Scientist: The target is the Cache type 2 domain-containing protein from Bacteria, and the binder is a 93-residue minibinder.
Target sequence: MFKKIFLSMLLLLFAAGSASAQGYGIGTPLEAKKMVELAEAYIKANGEERALQEFKKPNGKFQWRDLYVFAYDLKGVMMAHPNAKLIGRNLYNEPDSKGKLFRKDIVDLANSRGSGWVDYVYDNPMTRQEEAKITYFQKVGDLIIACGAYLP
Starting design: MVTLKELAELKGMSEEELKEKYSEEQIKISQIFAQVKKELVEEYGYDGKGDVVFFQIDGHAFAQPMPDDKELAAKWFKKFDKLHDKYKKGELQ
How does the starting design sit?

Colleague: In the model, it touches three parts of the target. The binder's helix 4 lies along a target helix: F77 sits against L38, A41, Y42 and F62, while K70, E71, D81 and D85 form salt bridges with E40, K44, R50 and K61. Strand 1 covers the target loop from N59 to W64, with Q56 hydrogen-bonded to the backbone of Q63. Helices 1 and 3 meet the greasy helix at the target's start, including F6, L11 and L13. The structures are predicted, and the binding changes come from a computational model's scoring of those interfaces, not from measurement.

Scientist: Start with strand 1. Does the Q to Y mutant at position 56 show enhanced affinity over the working design?

Colleague: No, predicted affinity is far lower, so the working design stays as it is. Q56 touches target N59 and W64 and hydrogen-bonds to the backbone of Q63. Y56 still touches all three residues, but the hydrogen bond is gone. The pose also shifts, and binder K37 loses its contacts with target I5 and M9. The larger aromatic side chain probably doesn't suit a spot that rewards a compact polar one.

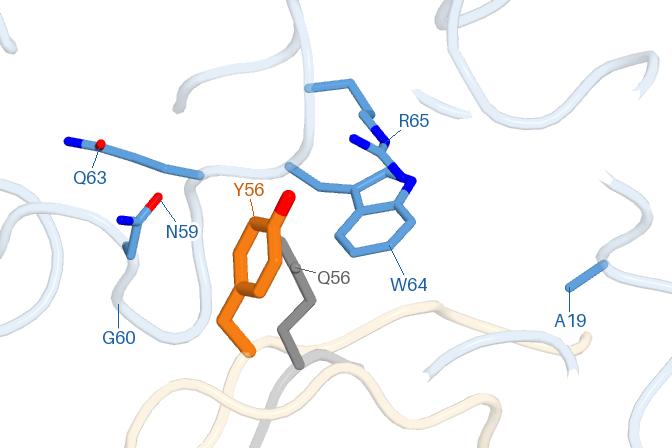
Q to Y at position 56, with the old side chain in gray, the new one in orange and target residues, including N59, Q63 and W64, in blue. Only one of the repeated predictions is pictured each time, with dashes for its possible hydrogen bonds; only those that persist from model to model count as bonds in the text.

Scientist: Now a double mutant: D to L at position 51, in a loop, and E to F at position 71, in helix 4. I'm curious whether the pair leaves the target bound more firmly than the working design does.

Colleague: No, much less firmly, by prediction, and the working design is kept. D51 pairs with target K34, and E71 with target K44. The model finds no placement of the mutant it can trust, so the new contacts can't be read. Both mutations remove a negative charge that faces a lysine, which may be the trouble, but the pair can't be split.

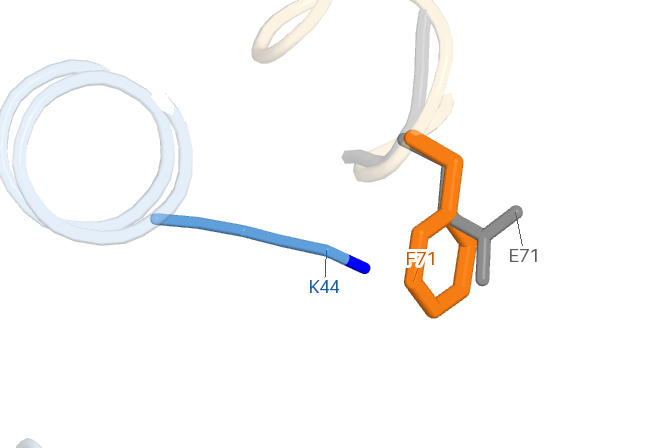
E to F at position 71, laid onto the earlier design's pose, with target K44.

Scientist: Tell me whether E to N at position 42, in helix 3, together with E to M at position 71, loses or gains affinity relative to the working design.

Colleague: It loses affinity, and the predicted loss is large; the working design doesn't change. E42 has no steady contact with the target before or after. E71 gives up its salt bridge with target K44, and M71 finds nothing steady in its place. Methionine has no charge to offer that lysine, a likely part of the problem. The binder also adopts a different pose, so the loss can't be pinned on one mutation.

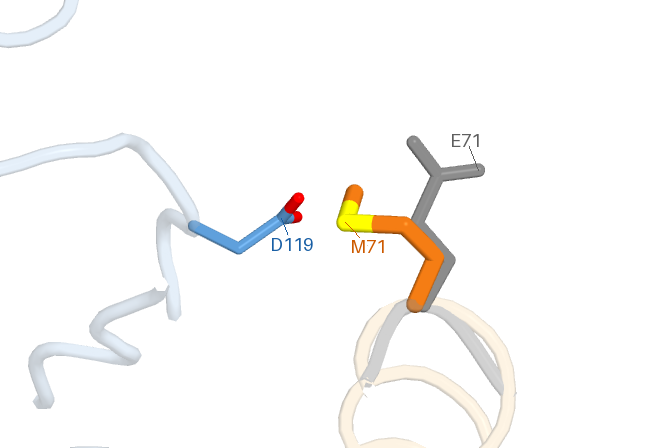
E to M at position 71, with the old binder laid onto the new pose and target D119 drawn.

Scientist: Does combining D to E at position 51 with F to W at position 77, in helix 4, leave binding unchanged?

Colleague: No, predicted binding goes down, and by a lot, so neither mutation is carried forward. D51 holds target K34 by charge, and glutamate would keep that charge. F77 fills a patch made by target L38, A41, Y42 and F62. The mutant's pose isn't reliable enough to show what replaces these contacts. Tryptophan is bulkier than phenylalanine and may not fit, though the longer acid at 51 could also matter.

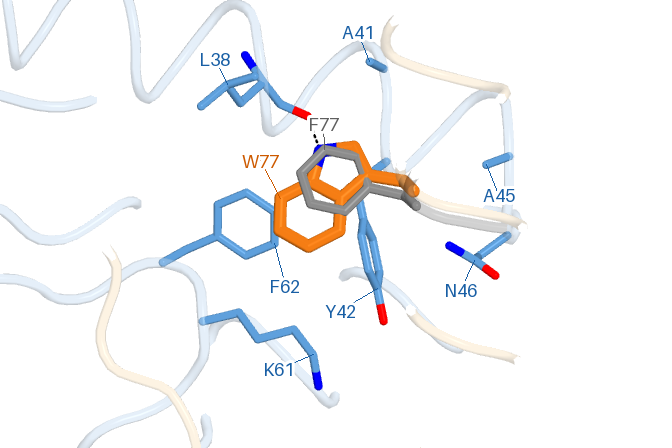
F to W at position 77, with target residues including L38, A41, Y42 and F62.

Scientist: Take P to T at position 67, in the loop before helix 4. Is its effect on binding to the target increased, decreased or unchanged?

Colleague: Decreased, and strongly, according to the model; the working design keeps P67. That proline makes only marginal contact with target K34, and the mutant has no pose worth reading. The contacts don't explain so large a drop.

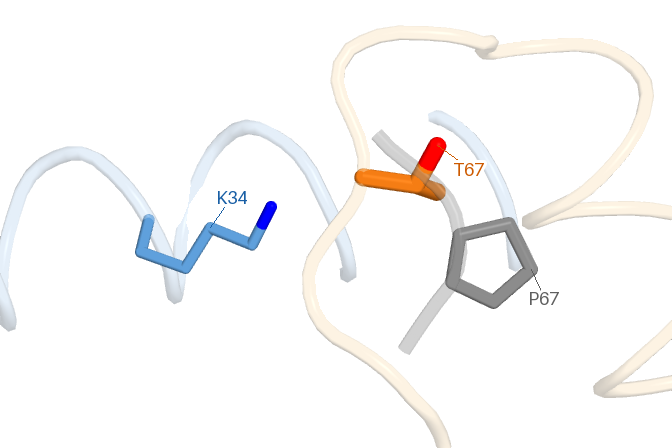
P to T at position 67, laid onto the earlier design's pose, with target K34.

Scientist: Back to strand 1, with F to I at position 54 and Q to R at position 56. Does this double mutant show enhanced affinity over the working design?

Colleague: No, its predicted affinity is greatly diminished, and the working design stands. F54 rests against target F14 and W64, and Q56 makes the contacts described earlier. What the new side chains do is unclear, because the predicted placement is uncertain. Isoleucine lacks the aromatic ring that F54 sets against two aromatic residues, which may hurt, but arginine at 56 could be just as responsible.

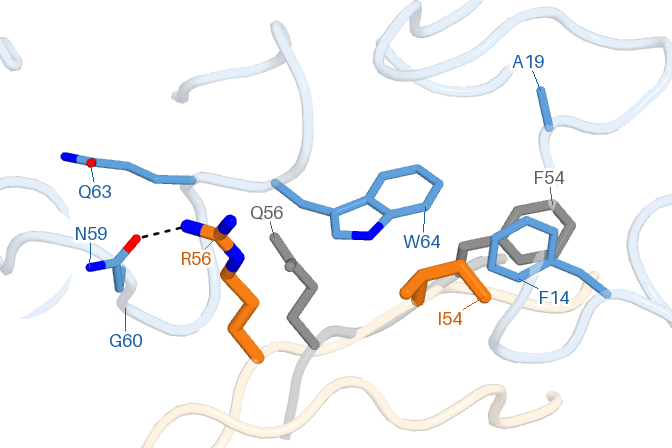
F to I at position 54 and Q to R at position 56, with target residues including F14, N59, Q63 and W64.

Scientist: What about K to R at position 70, at the start of helix 4? Does it leave the target bound more firmly than the working design does?

Colleague: No, about as firmly, by prediction, so the working design keeps K70. Both side chains form a salt bridge with target E40, although R70 loses the closer packing that K70 has there. Binder K37 also loses its contacts with target I5 and M9. The preserved positive charge is probably why little changes.

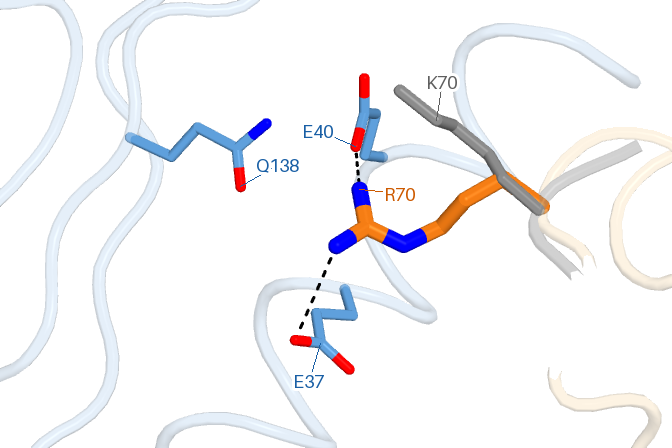
K to R at position 70, with target E37, E40 and Q138.

Scientist: Next, A to M at position 34, in helix 3, with D to Y at position 85, in helix 4. Does this mutant lose or gain affinity relative to the working design?

Colleague: It loses affinity, with a large predicted drop, and both mutations are left out. A34 only grazes target F6, while D85 forms a salt bridge with target R50. The model gives no dependable view of the new contacts. Tyrosine can't supply the negative charge that R50 meets in D85, a plausible cause, but the methionine came along with it.

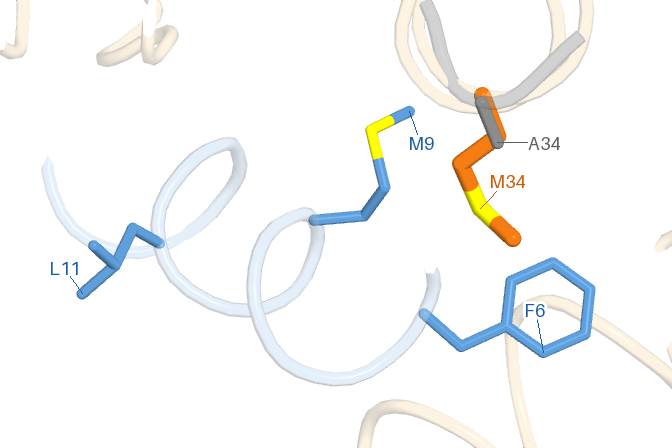
A to M at position 34, with target F6, M9 and L11.

Scientist: Does pairing L to F at position 7, in helix 1, with G to S at position 59, in a loop, leave binding unchanged?

Colleague: No, predicted binding falls sharply, and the working design is retained. Neither L7 nor G59 has a steady contact with the target, and the mutant's pose is too uncertain to interpret. The contacts offer no explanation, nor do they say which mutation matters more.

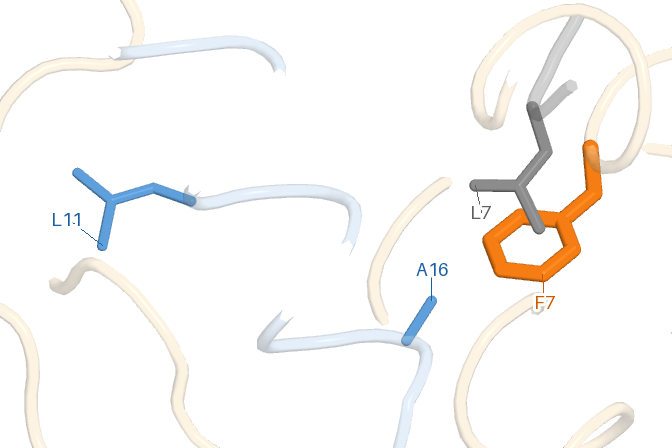
L to F at position 7, with target L11 and A16.

Scientist: How would you classify A to F at position 73, in helix 4: increased, decreased or unchanged binding?

Colleague: Decreased, by a wide margin in the predictions, so A73 stays in the working design. This alanine lies at the edge of the contact with target L38 and A41. No convincing pose emerges for F73. A large ring in place of a very small side chain may simply be too big for this spot.

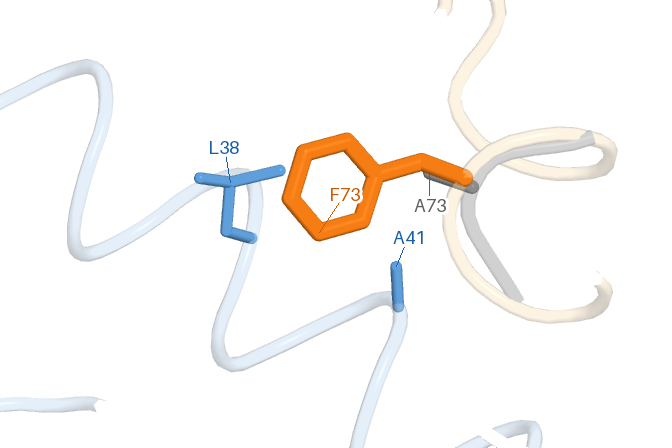
A to F at position 73, laid onto the earlier design's pose, with target L38 and A41.

Scientist: Staying in helix 4, does the mutant with A to Y at position 74 and F to W at position 77 show enhanced affinity?

Colleague: No, the model predicts much weaker binding than the working design, which remains in place. A74 nestles against target A41 and K44, beside the patch that F77 fills. The new arrangement can't be read with confidence. Both mutations add bulk where the helices meet, so crowding is a reasonable guess, with the blame unassigned.

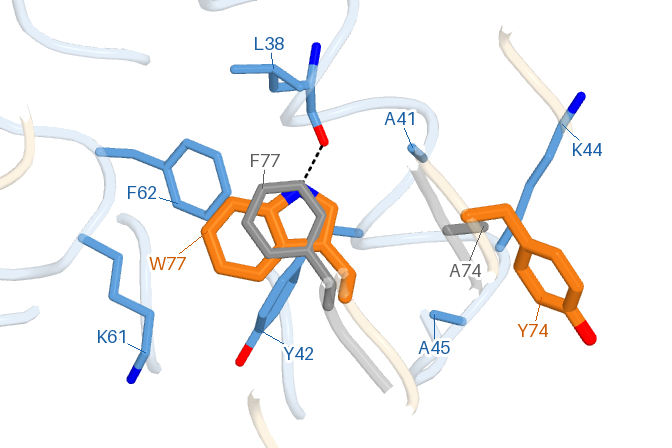
A to Y at position 74 and F to W at position 77, with target residues including L38, A41, K44 and F62.

Scientist: Consider S to A at position 30, in helix 3, together with Q to N at position 56, in strand 1. Is the target bound more firmly than by the working design?

Colleague: Yes, more firmly, by prediction, and this mutant becomes the working design. S30 touches target L13, whereas A30 touches target F14. N56 keeps every contact Q56 has: N59, W64 and the hydrogen bond to the backbone of Q63. Losing a polar group beside greasy residues may help at 30, but the two mutations came together, so neither earns the credit yet.

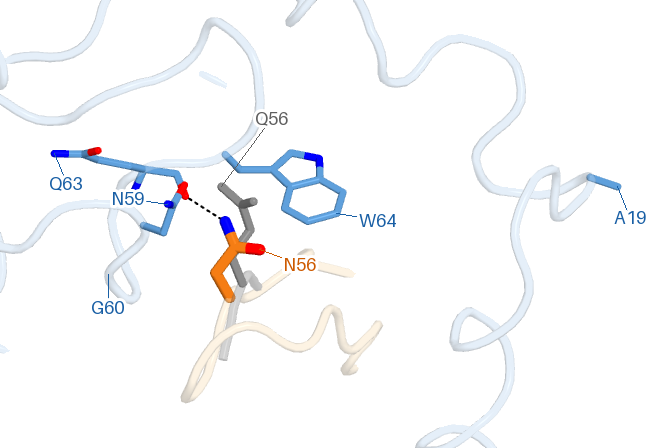
Q to N at position 56, with target residues including N59, Q63 and W64.

Scientist: From that new working design, does K to R at position 11, in helix 1, with A to E at position 74 lose or gain affinity?

Colleague: It loses affinity, heavily so in the predictions, and the working design is unchanged. R11 touches target L10, where K11 only skims L11. E74 keeps contact with target K44 and A45 but loses A41, and binder E71 loses its salt bridge with K44. The new acid may compete with E71 for that lysine. The arginine's share remains unknown.

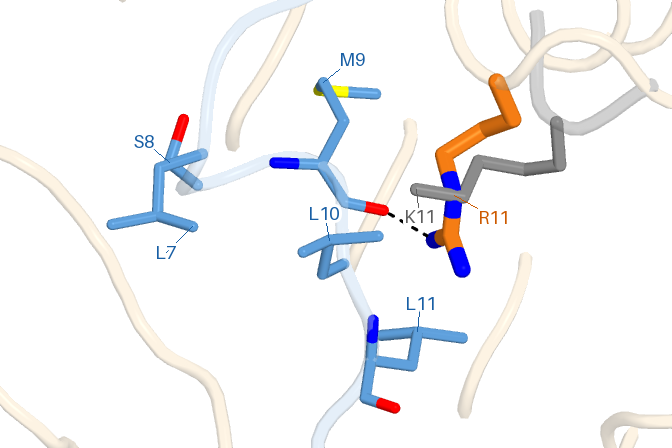
K to R at position 11, with target L7, S8, M9, L10 and L11.

Scientist: Does Q to M at position 26, in helix 3, leave binding unchanged?

Colleague: No, predicted binding goes up, and M26 joins the working design. Q26 has only a slight contact with target F14, while M26 packs firmly against it. Binder V41 also gains a contact with target I5. A greasy side chain plausibly suits F14 better than a polar one.

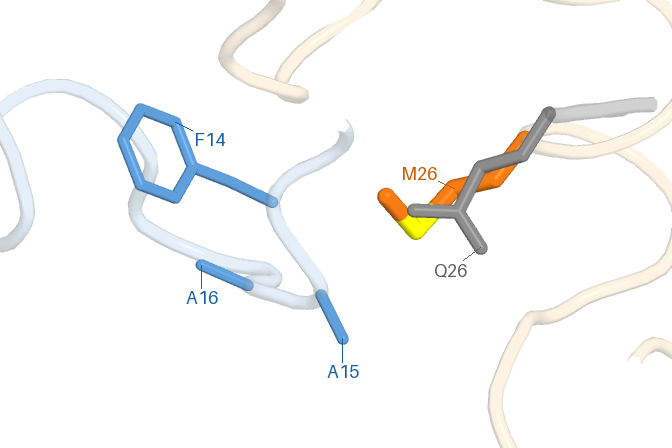
Q to M at position 26, with target F14, A15 and A16.

Scientist: Now put the glutamine back: N to Q at position 56 in the current working design. Is binding increased, decreased or unchanged?

Colleague: Decreased, by prediction, though less drastically than in the large drops so far, and N56 stays. Q56 makes the same direct contacts as N56. Elsewhere, binder A63 gains target F14, and V41 loses target I5. The direct contacts don't explain the preference, but this single mutation does isolate it: the shorter amide is favored here.

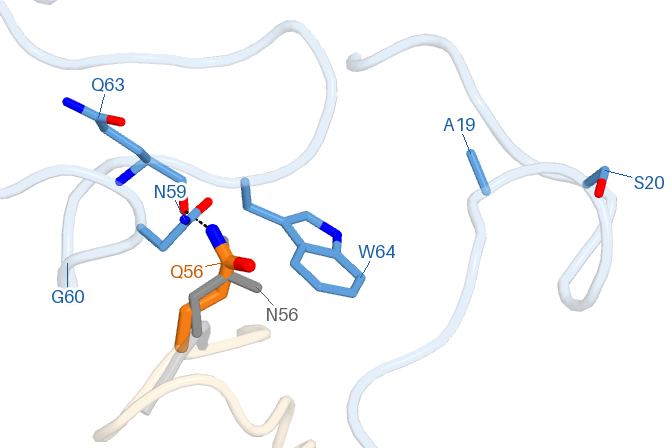
N to Q at position 56, with target residues including N59, Q63 and W64.

Scientist: Does the K to E mutant at position 37, in helix 3, show enhanced affinity over the working design?

Colleague: Yes, enhanced, according to the model, so E37 is carried forward. K37 hydrogen-bonds to the backbone of target S8 and touches M9. E37 instead hydrogen-bonds to S8 itself and packs against it, leaving M9. One polar contact replaces another, so the contacts alone don't account for the gain.

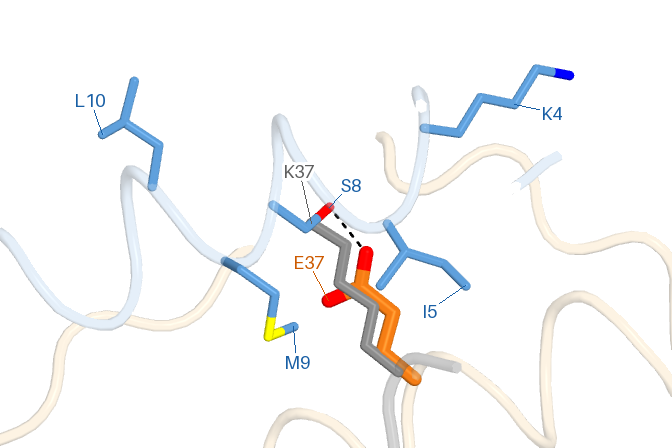
K to E at position 37, with target residues including I5, S8 and M9.

Scientist: And F to R at position 62, in strand 2, with D to R at position 81, in helix 4: is the target held more firmly?

Colleague: No, far less firmly, by prediction, and the working design is untouched. Binder F62 packs against target L12. D81 hydrogen-bonds to target Y42 and N46 and forms salt bridges with R50 and K61. The mutant has no trustworthy pose. Arginine at 81 would put positive charge near two positive residues, a likely source of repulsion, but the change at 62 may contribute too.

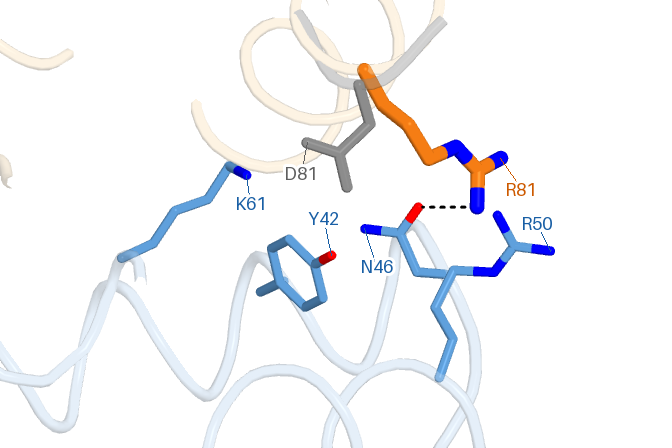
D to R at position 81, with target Y42, N46, R50 and K61.

Scientist: Which design do the predictions leave on top?

Colleague: The last working design, which carries M26, A30, E37 and N56. It is predicted to bind far more strongly than the starting design, and its modelled interface is confident.
Final design: MVTLKELAELKGMSEEELKEKYSEEMIKIAQIFAQVEKELVEEYGYDGKGDVVFFNIDGHAFAQPMPDDKELAAKWFKKFDKLHDKYKKGELQ

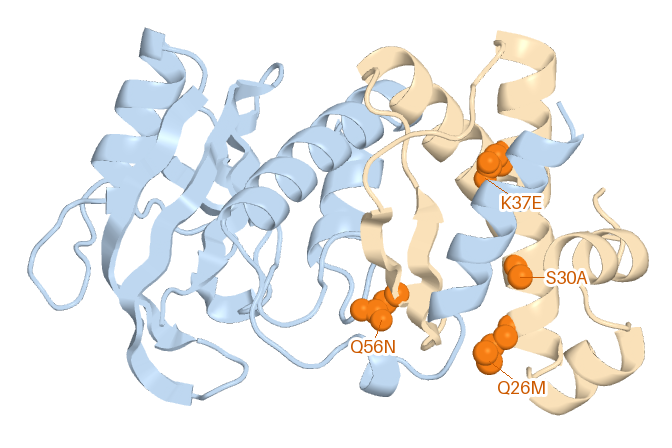
The whole final complex, with the target in pale blue, the binder in pale orange and the side chains that differ from the start as orange spheres.

Scientist: So what does this target want from a binder?

Colleague: The predictions favor a helix 4 that matches the target's charges. Acids at 71, 81 and 85 face K44, R50 and K61, and a positive residue at 70 faces E40, where lysine and arginine do about equally well. Every mutant that removes one of those acids fares far worse, though always with a second mutation alongside. D51 and D68 both pair with target K34; only 51 was tested, again in pairs.

Between those charges, keep phenylalanine at 77 and small residues at 73 and 74. The evidence against bulk is direct at 73, but comes from double mutants at 74 and 77.

On strand 1, position 56 wants a short amide. Asparagine beats glutamine in a direct comparison, tyrosine alone does badly, and arginine fails in a pair. An aromatic at 54 is a sensible choice beside W64, though less firmly established.

Against the greasy helix at the target's start, methionine at 26 and glutamate at 37 each help on their own. M26's contact with F14 isn't among the steady ones in the final model, so its explanation is tentative. Alanine at 30 arrived with N56, so its own value is unproven.

Finally, leave P67 alone, and be wary of changing residues just because they seem idle: L7 and G59 touch nothing steadily, yet changing both is predicted to be costly. Whether any of these designs truly binds remains unknown.